Designing a minibinder against a DNA-packaging protein

The site on this DNA-packaging protein posed a problem of mixed chemistry. Its largely helical surface set leucines and a methionine among asparagines, serines and charged side chains, so a binder had to cover nonpolar patches while accommodating the polar groups beside them.

The target sequence, possibly a single domain, was: MEELIRLTKQSLSIISTARLKDNEIELLIKAGIADLKRLGINASEMTEDSLIQSAIIMFVKSNFGNTDIKEKELAQNTNSLLCNNLSLSSEYKIKEEVDNNA

The starting 68-residue minibinder, which met the site with two helices, was: SSRRRRRRQIEAALEQNQRFREFIREVIDDDDDGDDSSSSYRLSYELQYHVLSEAIPFLERLLAAAAA

This is the structural model for those sequences.
Amino acid sequence: MEELIRLTKQSLSIISTARLKDNEIELLIKAGIADLKRLGINASEMTEDSLIQSAIIMFVKSNFGNTDIKEKELAQNTNSLLCNNLSLSSEYKIKEEVDNNA
Amino acid sequence: SSRRRRRRQIEAALEQNQRFREFIREVIDDDDDGDDSSSSYRLSYELQYHVLSEAIPFLERLLAAAAA
């Protein structure tokens, strides 16, 4: 978790101002992981994977309060594409047990 | 068959990623044409271009595996 937070902050400083809110970033990282899990992607166990990290970073960027609206829309589109890509790979999917209370 | 459906899904994703990457490149080029002070926006969009450029080989590998 701490490493993902550090990488996310580093990525945001390339794009946004240096005054980032750590609490908001942590909440958005957790929300991004949960969103990937909702799609069946094993994000919480693969936070060191570069594609997983990229998807989470785009999710944060698309929802971060200080990000420009145009940049949010483009980041949201990128995140959606990455989520769809990951969902097509058995390597990234959560292994489904039969009728696990989805 | 279900394998053909999966293959078409991967092909569609590959096309979508390629088209959006080209769109991002056009946005970068259009912003950069007459303005050298926009470099911070360029760096932001270059990250998205890079991320999509990594996603495409991943999808190509998925497509090859699905065709096997």

All structures and binding effects described here were computed, and only experiments could confirm them. Each mutant was made from the current lead, the best binder design at that point, and compared with it.

1. Q48V replaced a glutamine in the binder's second helix that lay against target M58 and L74 and hydrogen-bonded to target T78. The mutation was expected to enhance affinity, and this mutant became the current lead. Valine packed against all three residues, suggesting that this mostly nonpolar patch suited a hydrocarbon better than an amide. Elsewhere, binder Y41 gained a hydrogen bond to target D68, binder S44 lost its bond to target K61, and binder F20 and I24 came off target L74.

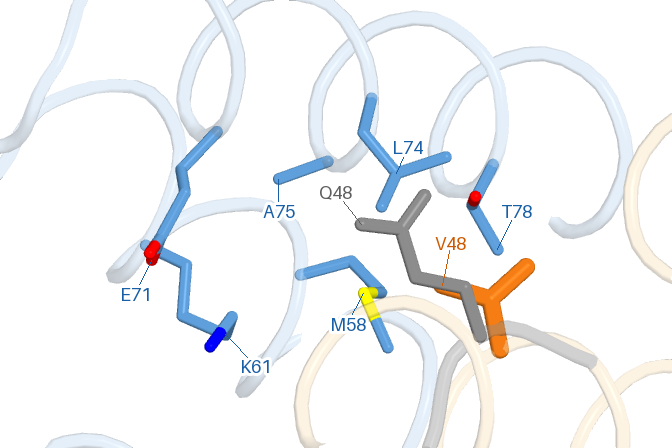
Q48V is shown with the old side chain in gray, the new one in orange, and target residues including M58, L74 and T78 in blue. Dashes in these pictures mark polar contacts in a single prediction; the text goes by what most predictions agree on, which may be fewer bonds.

2. R6F removed a first-helix arginine that hydrogen-bonded to the backbone of target L88. Predicted affinity was essentially unchanged, and the current lead stayed. The phenylalanine rested on that same leucine, perhaps trading a polar contact for a nonpolar one of similar worth.

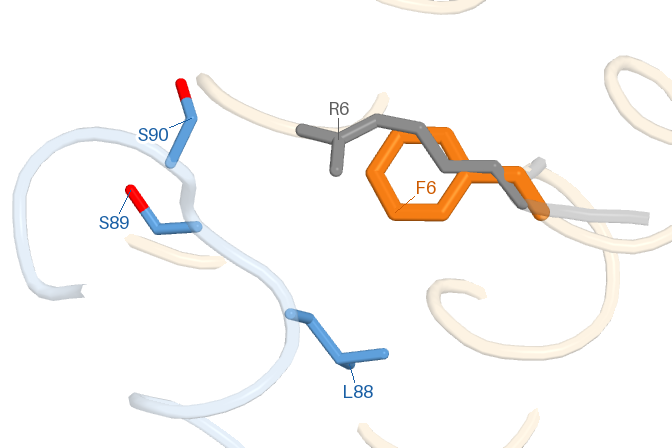
R6F is shown beside target L88, S89 and S90.

3. S44I+L47V+L52V altered the second helix, where S44 hydrogen-bonded to target E71, L47 lay on target M58, and L52 grazed target L81. The combination was predicted to destabilize the complex and was dropped. I44 contacted target K61, E71 and L74, and V52 met target L81, but V47 hardly reached target M58, and binder Y41 stopped packing against target D68. The lost hydrogen bond and packing may have outweighed the gains.

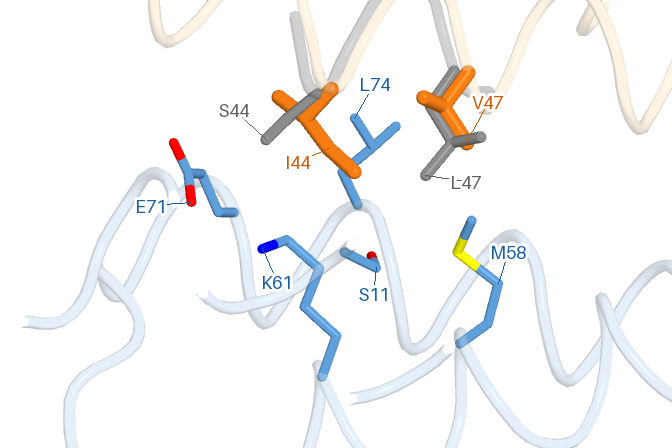
S44I and L47V appear with target M58, K61, E71 and L74.

4. A13V enlarged a first-helix alanine that only brushed target N84, N85 and L88. The predicted stability of the complex stayed about the same, so alanine was retained. Valine made fuller contact with target N85 and L88, but filling that space apparently added little.

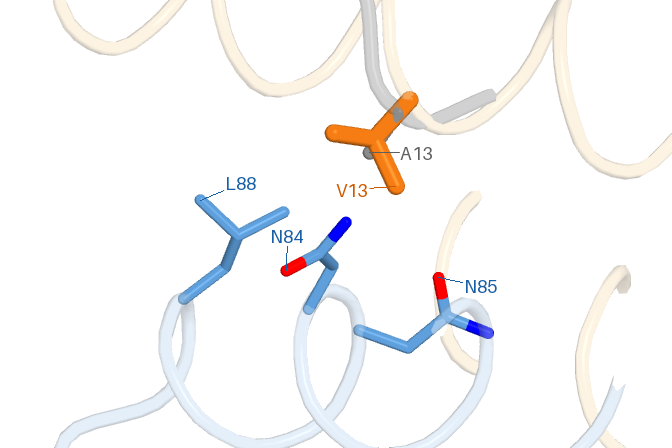
A13V is drawn with target N84, N85 and L88.

5. I10Y+F58L+L59A changed both helices. I10 had rested on target L88, F58 on target L51, N85, S89 and Y92, and L59 on target N85. This mutant was expected to reduce affinity and was set aside. Y10 kept its partner, but L58 lost target S89 and A59 scarcely reached target N85. Thinner packing was a plausible cause, evidently not offset by a new salt bridge from binder R61 to target E91.

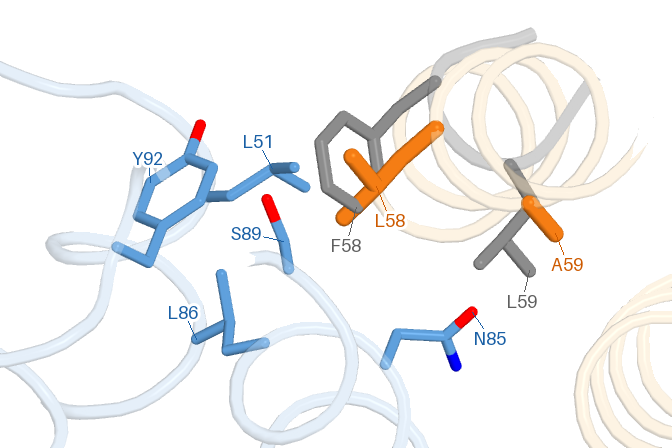
F58L and L59A are shown among target L51, N85, S89 and Y92.

6. F20Y+Y41F+L47E changed the ring lying on target N77, T78 and L81, the tyrosine touching target D68, K70 and E71, and the leucine on target M58. Little change in affinity was predicted, and none of the three was kept. Y20 added hydrogen bonds to target T78 and the L74 backbone. E47 held its packing while gaining a hydrogen bond to target S11 and a salt bridge to target K61. F41, lacking the hydroxyl that bonded to target D68, retained only target K70. Gains and losses may have cancelled.

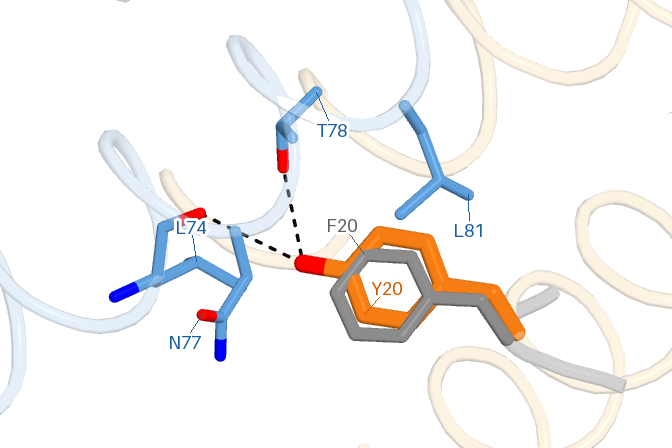
F20Y appears against target L74, N77, T78 and L81.

7. R5W+R6N+L59E replaced an arginine with no lasting target contact, the arginine bonded to the backbone of target L88, and the leucine on target N85. The set was predicted to destabilize the complex severely and was discarded. The binder could no longer be placed reliably, leaving no new contacts to interpret. A charge at a packing position such as 59 could have been costly, but that mutation was not tested alone.

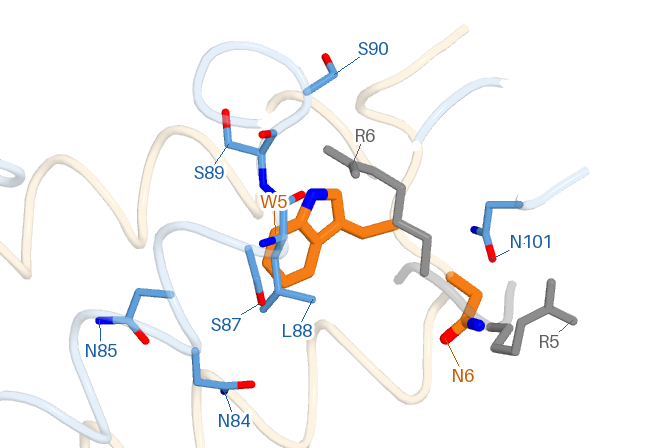
R5W and R6N are overlaid on the earlier design's pose, near target N85, L88 and S89.

8. A13Y+S44R+L62N changed the alanine skimming target N84, N85 and L88, the serine bonded to target E71, and the leucine covering target L88 and S89. It was expected to reduce affinity sharply, and the current lead stood. No trustworthy binding geometry emerged. Crowding by the larger side chains and loss of the leucine's nonpolar surface were both possible explanations.

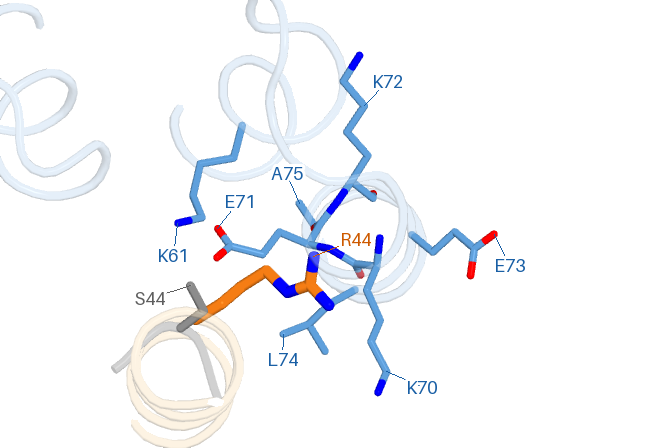
S44R is superimposed on the earlier design's pose, with target K61, K70, E71 and L74.

9. R6L+A12R+S40R replaced the arginine bonded to the backbone of target L88, an alanine without a steady partner, and a serine hydrogen-bonded to target E71. Together they were predicted to stabilize the complex, and all three passed into the current lead. L6 packed against target L88, R12 made no persistent contact, and R40 only grazed target E71. The leucine contact might have helped, but phenylalanine had made a similar one without benefit, so the contacts did not clearly explain the gain.

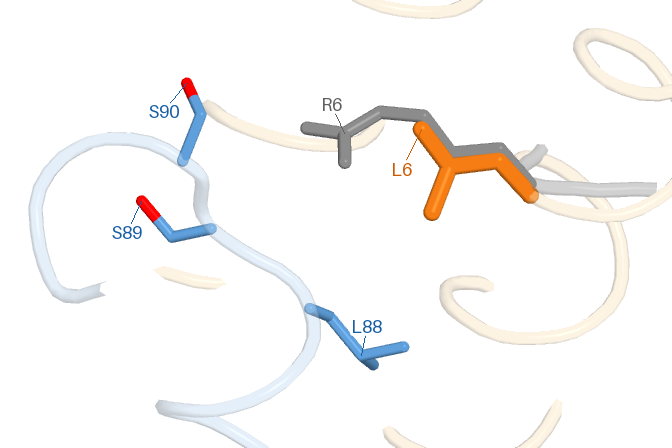
R6L is drawn next to target L88, S89 and S90.

10. V48A trimmed the valine that touched target M58, L74 and T78. The effect on predicted affinity was negligible, and valine stayed. Alanine reached only target L74, which binder I24 also contacted again. This suggested that the earlier gain at position 48 owed more to removing glutamine than to valine's exact shape.

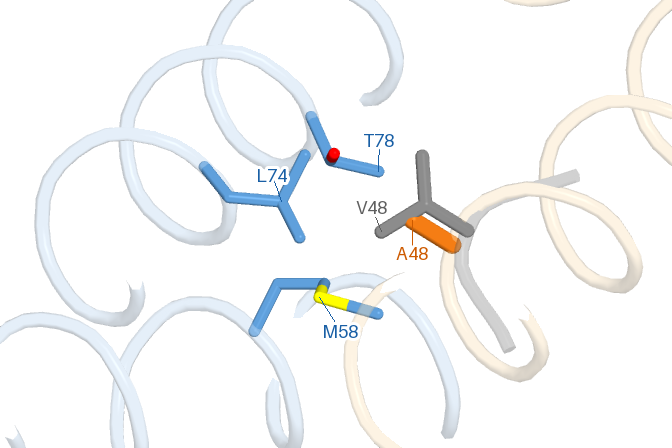
V48A is shown with target M58, L74 and T78.

11. P57S replaced a second-helix proline that had no steady contact with the target. The complex was predicted to be about as stable as before, and the mutation was not adopted. Serine likewise found no partner. Proline often strains a helix, but any relief did not show in the outcome.

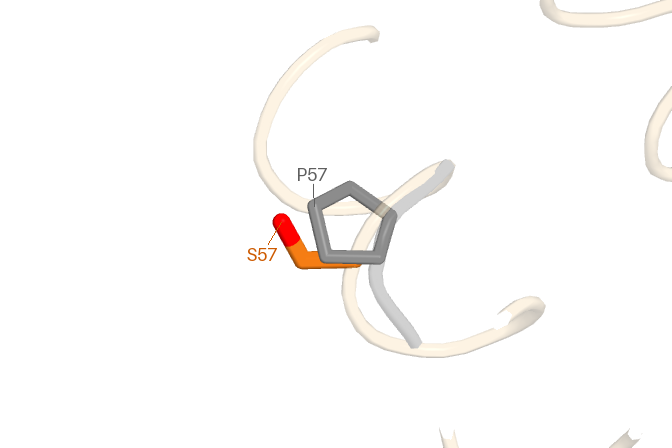
P57S is shown with no target residue near enough to draw.

12. V51I lengthened a valine seated against target S54 and L82. Expected affinity held level, leaving the current lead in place. Isoleucine touched the same pair, while binder V48 lost contact with target M58. The site seemed to accept the extra carbon without rewarding it.

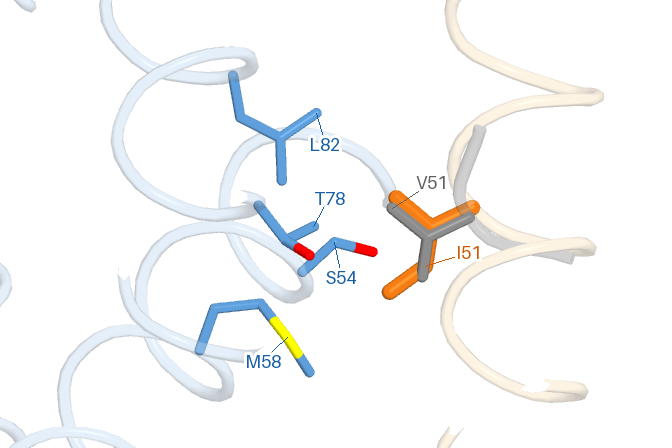
V51I appears among target S54, M58, T78 and L82.

13. V27L changed a first-helix valine that made no lasting target contact. It was predicted to be neutral for binding and was not carried forward. Leucine also stayed clear of the target, presumably too distant to matter.

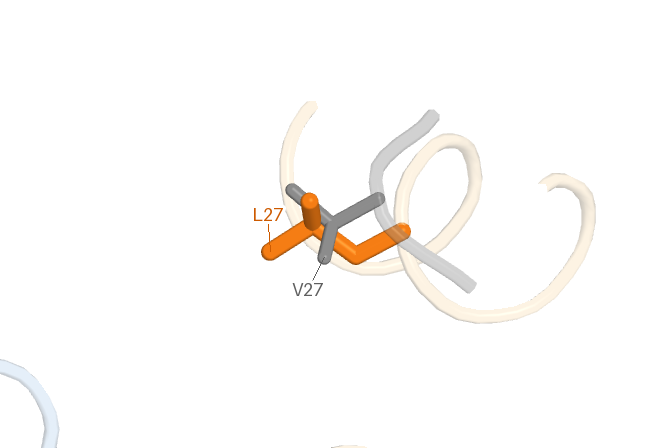
V27L is drawn without target residues, as none lies close enough.

14. S44E put a carboxylate in place of the serine that touched and hydrogen-bonded to target E71. No appreciable shift in stability was predicted, so serine remained. The glutamate formed a salt bridge with target K61 but also sat close to the negative charge of target E71, and the repulsion probably offset the attraction.

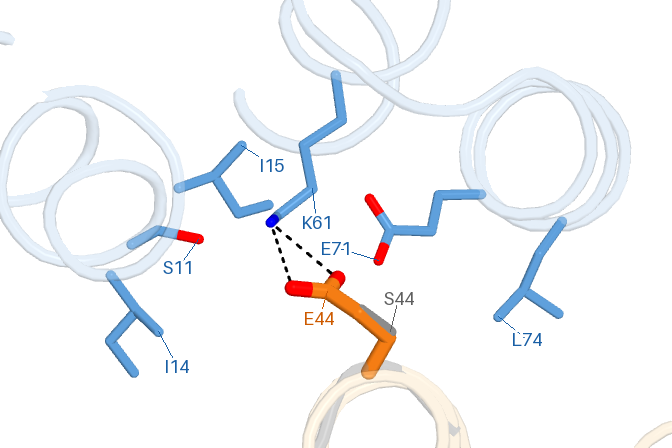
S44E is shown near target K61, E71 and L74.

15. F20Q+V51I+F58H changed the ring on target L74, N77, T78 and L81, the valine on target S54 and L82, and the ring on target L51, N85, S89 and Y92. Affinity was expected to remain much the same, and the current lead was kept. Q20 hydrogen-bonded to target N77 and still touched target L81, I51 added target M58 as binder V48 lost it, and H58 retained target L51 and Y92. The new contacts may have compensated for the reduced aromatic surface.

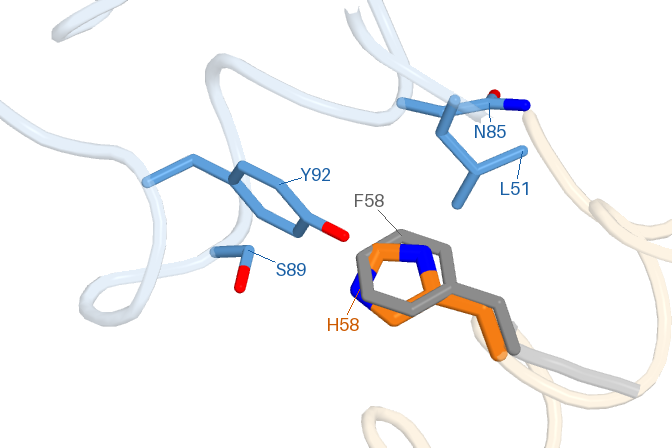
F58H appears with target L51, N85, S89 and Y92.

16. F20Y+L47I+L59F altered the phenylalanine spanning target L74, N77, T78 and L81, and the leucines on target M58 and N85. This mutant was predicted to destabilize the complex greatly and was rejected. Y20 hydrogen-bonded to target T78 but left target L74, and I47 barely reached target M58. F59 lay on target N85, which binder F58 no longer touched. Poorer packing at 47 and competition between the neighboring rings may have contributed, though these shifts looked small for so large an effect.

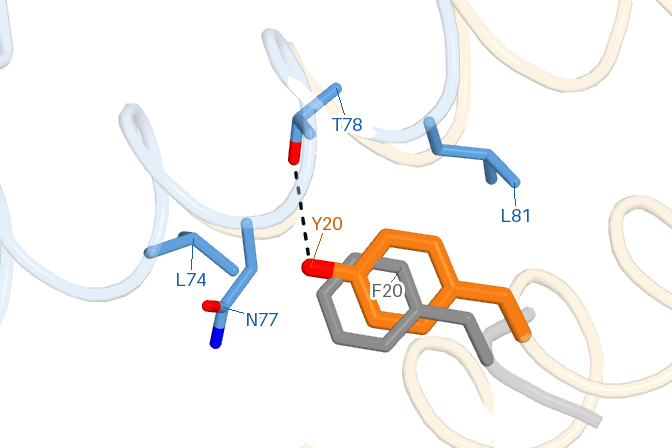
F20Y is drawn alongside target L74, N77, T78 and L81.

17. N17Y+F20Y+L47F enlarged the asparagine hydrogen-bonded to target N85, the phenylalanine on target L74, N77, T78 and L81, and the leucine on target M58. The trio was expected to reduce affinity substantially and went no further. Yet contacts were plentiful: Y17 bonded to the backbone of target L81 and L82, Y20 bonded to target T78 and the L74 backbone, and F47 lay on target I57 and M58. They did not explain the result, although the lost bond to target N85 or the added bulk might have mattered.

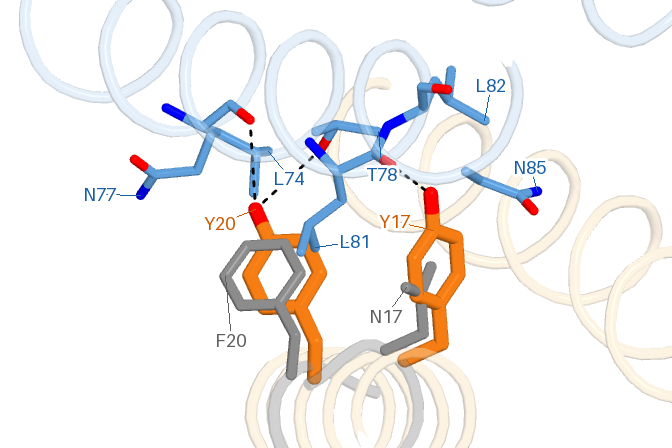
F20Y and N17Y are shown along target L74, T78, L81, L82 and N85.

18. F20T+V51D+L62W replaced that same phenylalanine, the valine against target S54 and L82, and the leucine against target L88 and S89. These mutations were predicted to destabilize the complex profoundly and were abandoned. The binder's position was too uncertain to assign contacts. Burying aspartate beside a target leucine was a reasonable suspect, since a charge is costly to strip of water, but the other mutations could also have been responsible.

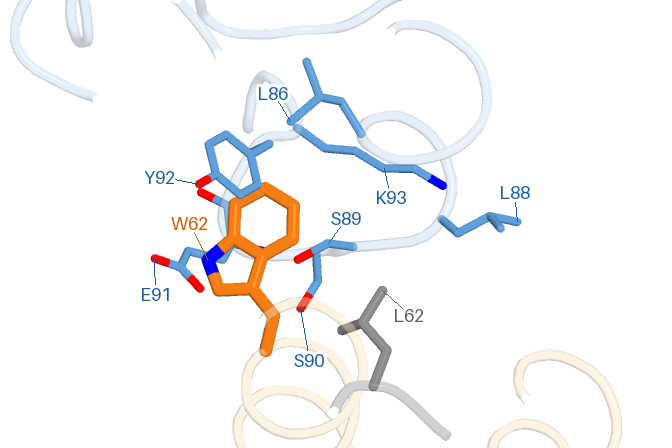
L62W is laid onto the earlier design's pose, beside target L88, S89 and Y92.

19. Y41E+L47T+V48L changed the tyrosine on target D68, K70 and E71, the leucine on target M58, and the valine on target M58, L74 and T78. The mutant was expected to reduce affinity and was not kept. E41 only brushed target E71, T47 only brushed target S11 and M58, and L48 gave up target T78, which binder L52 picked up. Lost packing at 41 and 47, along with an acid placed near acidic target residues, offered a likely explanation.

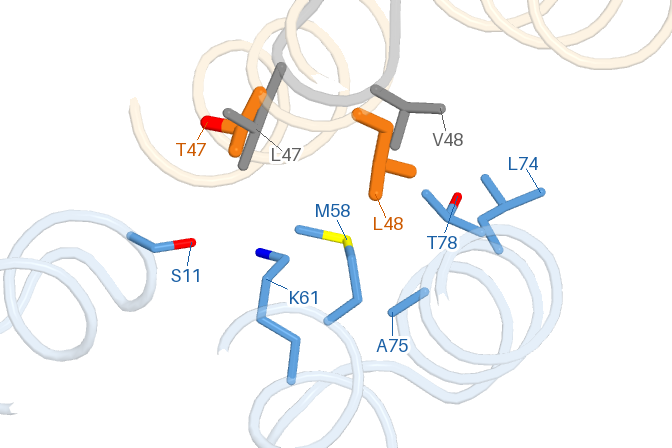
V48L and L47T appear with target S11, M58, L74 and T78.

The best design overall was mutant 9, which carried R6L+A12R+S40R+Q48V and was predicted to form a far more stable complex than the starting design.

Its sequence was: SSRRRLRRQIERALEQNQRFREFIREVIDDDDDGDDSSSRYRLSYELVYHVLSEAIPFLERLLAAAAA

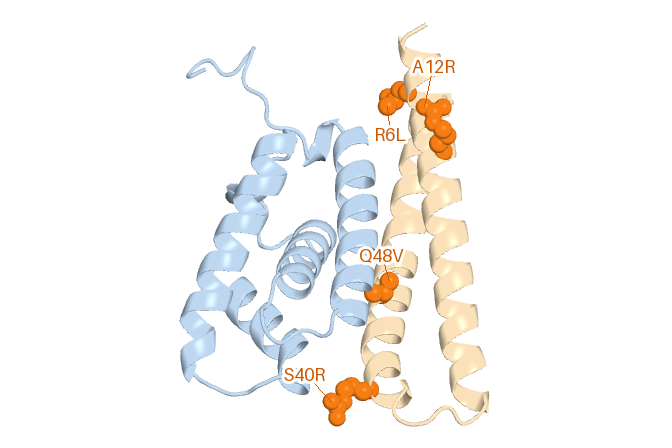
The whole final complex is shown with the target in pale blue, the binder in pale orange, and side chains that differ from the start as orange spheres.

The predictions favored a binder that laid nonpolar side chains along the target's helices. At binder position 48, facing target M58, L74 and T78, they preferred a small nonpolar residue to glutamine, with valine and alanine about equal. Nearby, binder position 51 accepted valine or isoleucine against target S54 and L82, and binder L47 covered target M58. Every mutant with a beta-branched residue at 47 weakened that contact and fared worse, though each carried other mutations.

Binder F20 and F58 covered broad patches around target L81 and Y92, respectively, although glutamine and histidine were tolerated there in one combination. Binder L6, Q9, I10 and L62 gathered around target L88, and binder L59 rested on target N85. Hydrogen bonds completed the modelled interface, joining binder N17, Y41, S44 and E54 to target N85, D68, E71 and S50, respectively.

The predictions gave no reward for slightly larger side chains at binder positions 13 and 51, or for an acid at 44, between opposite target charges. They disfavored combinations that put acids at 41, 51 or 59, or new aromatic rings at 13, 17, 59 or 62, though none of these was tested alone. On the whole, they favored compact nonpolar packing with the surrounding side-chain hydrogen bonds largely preserved.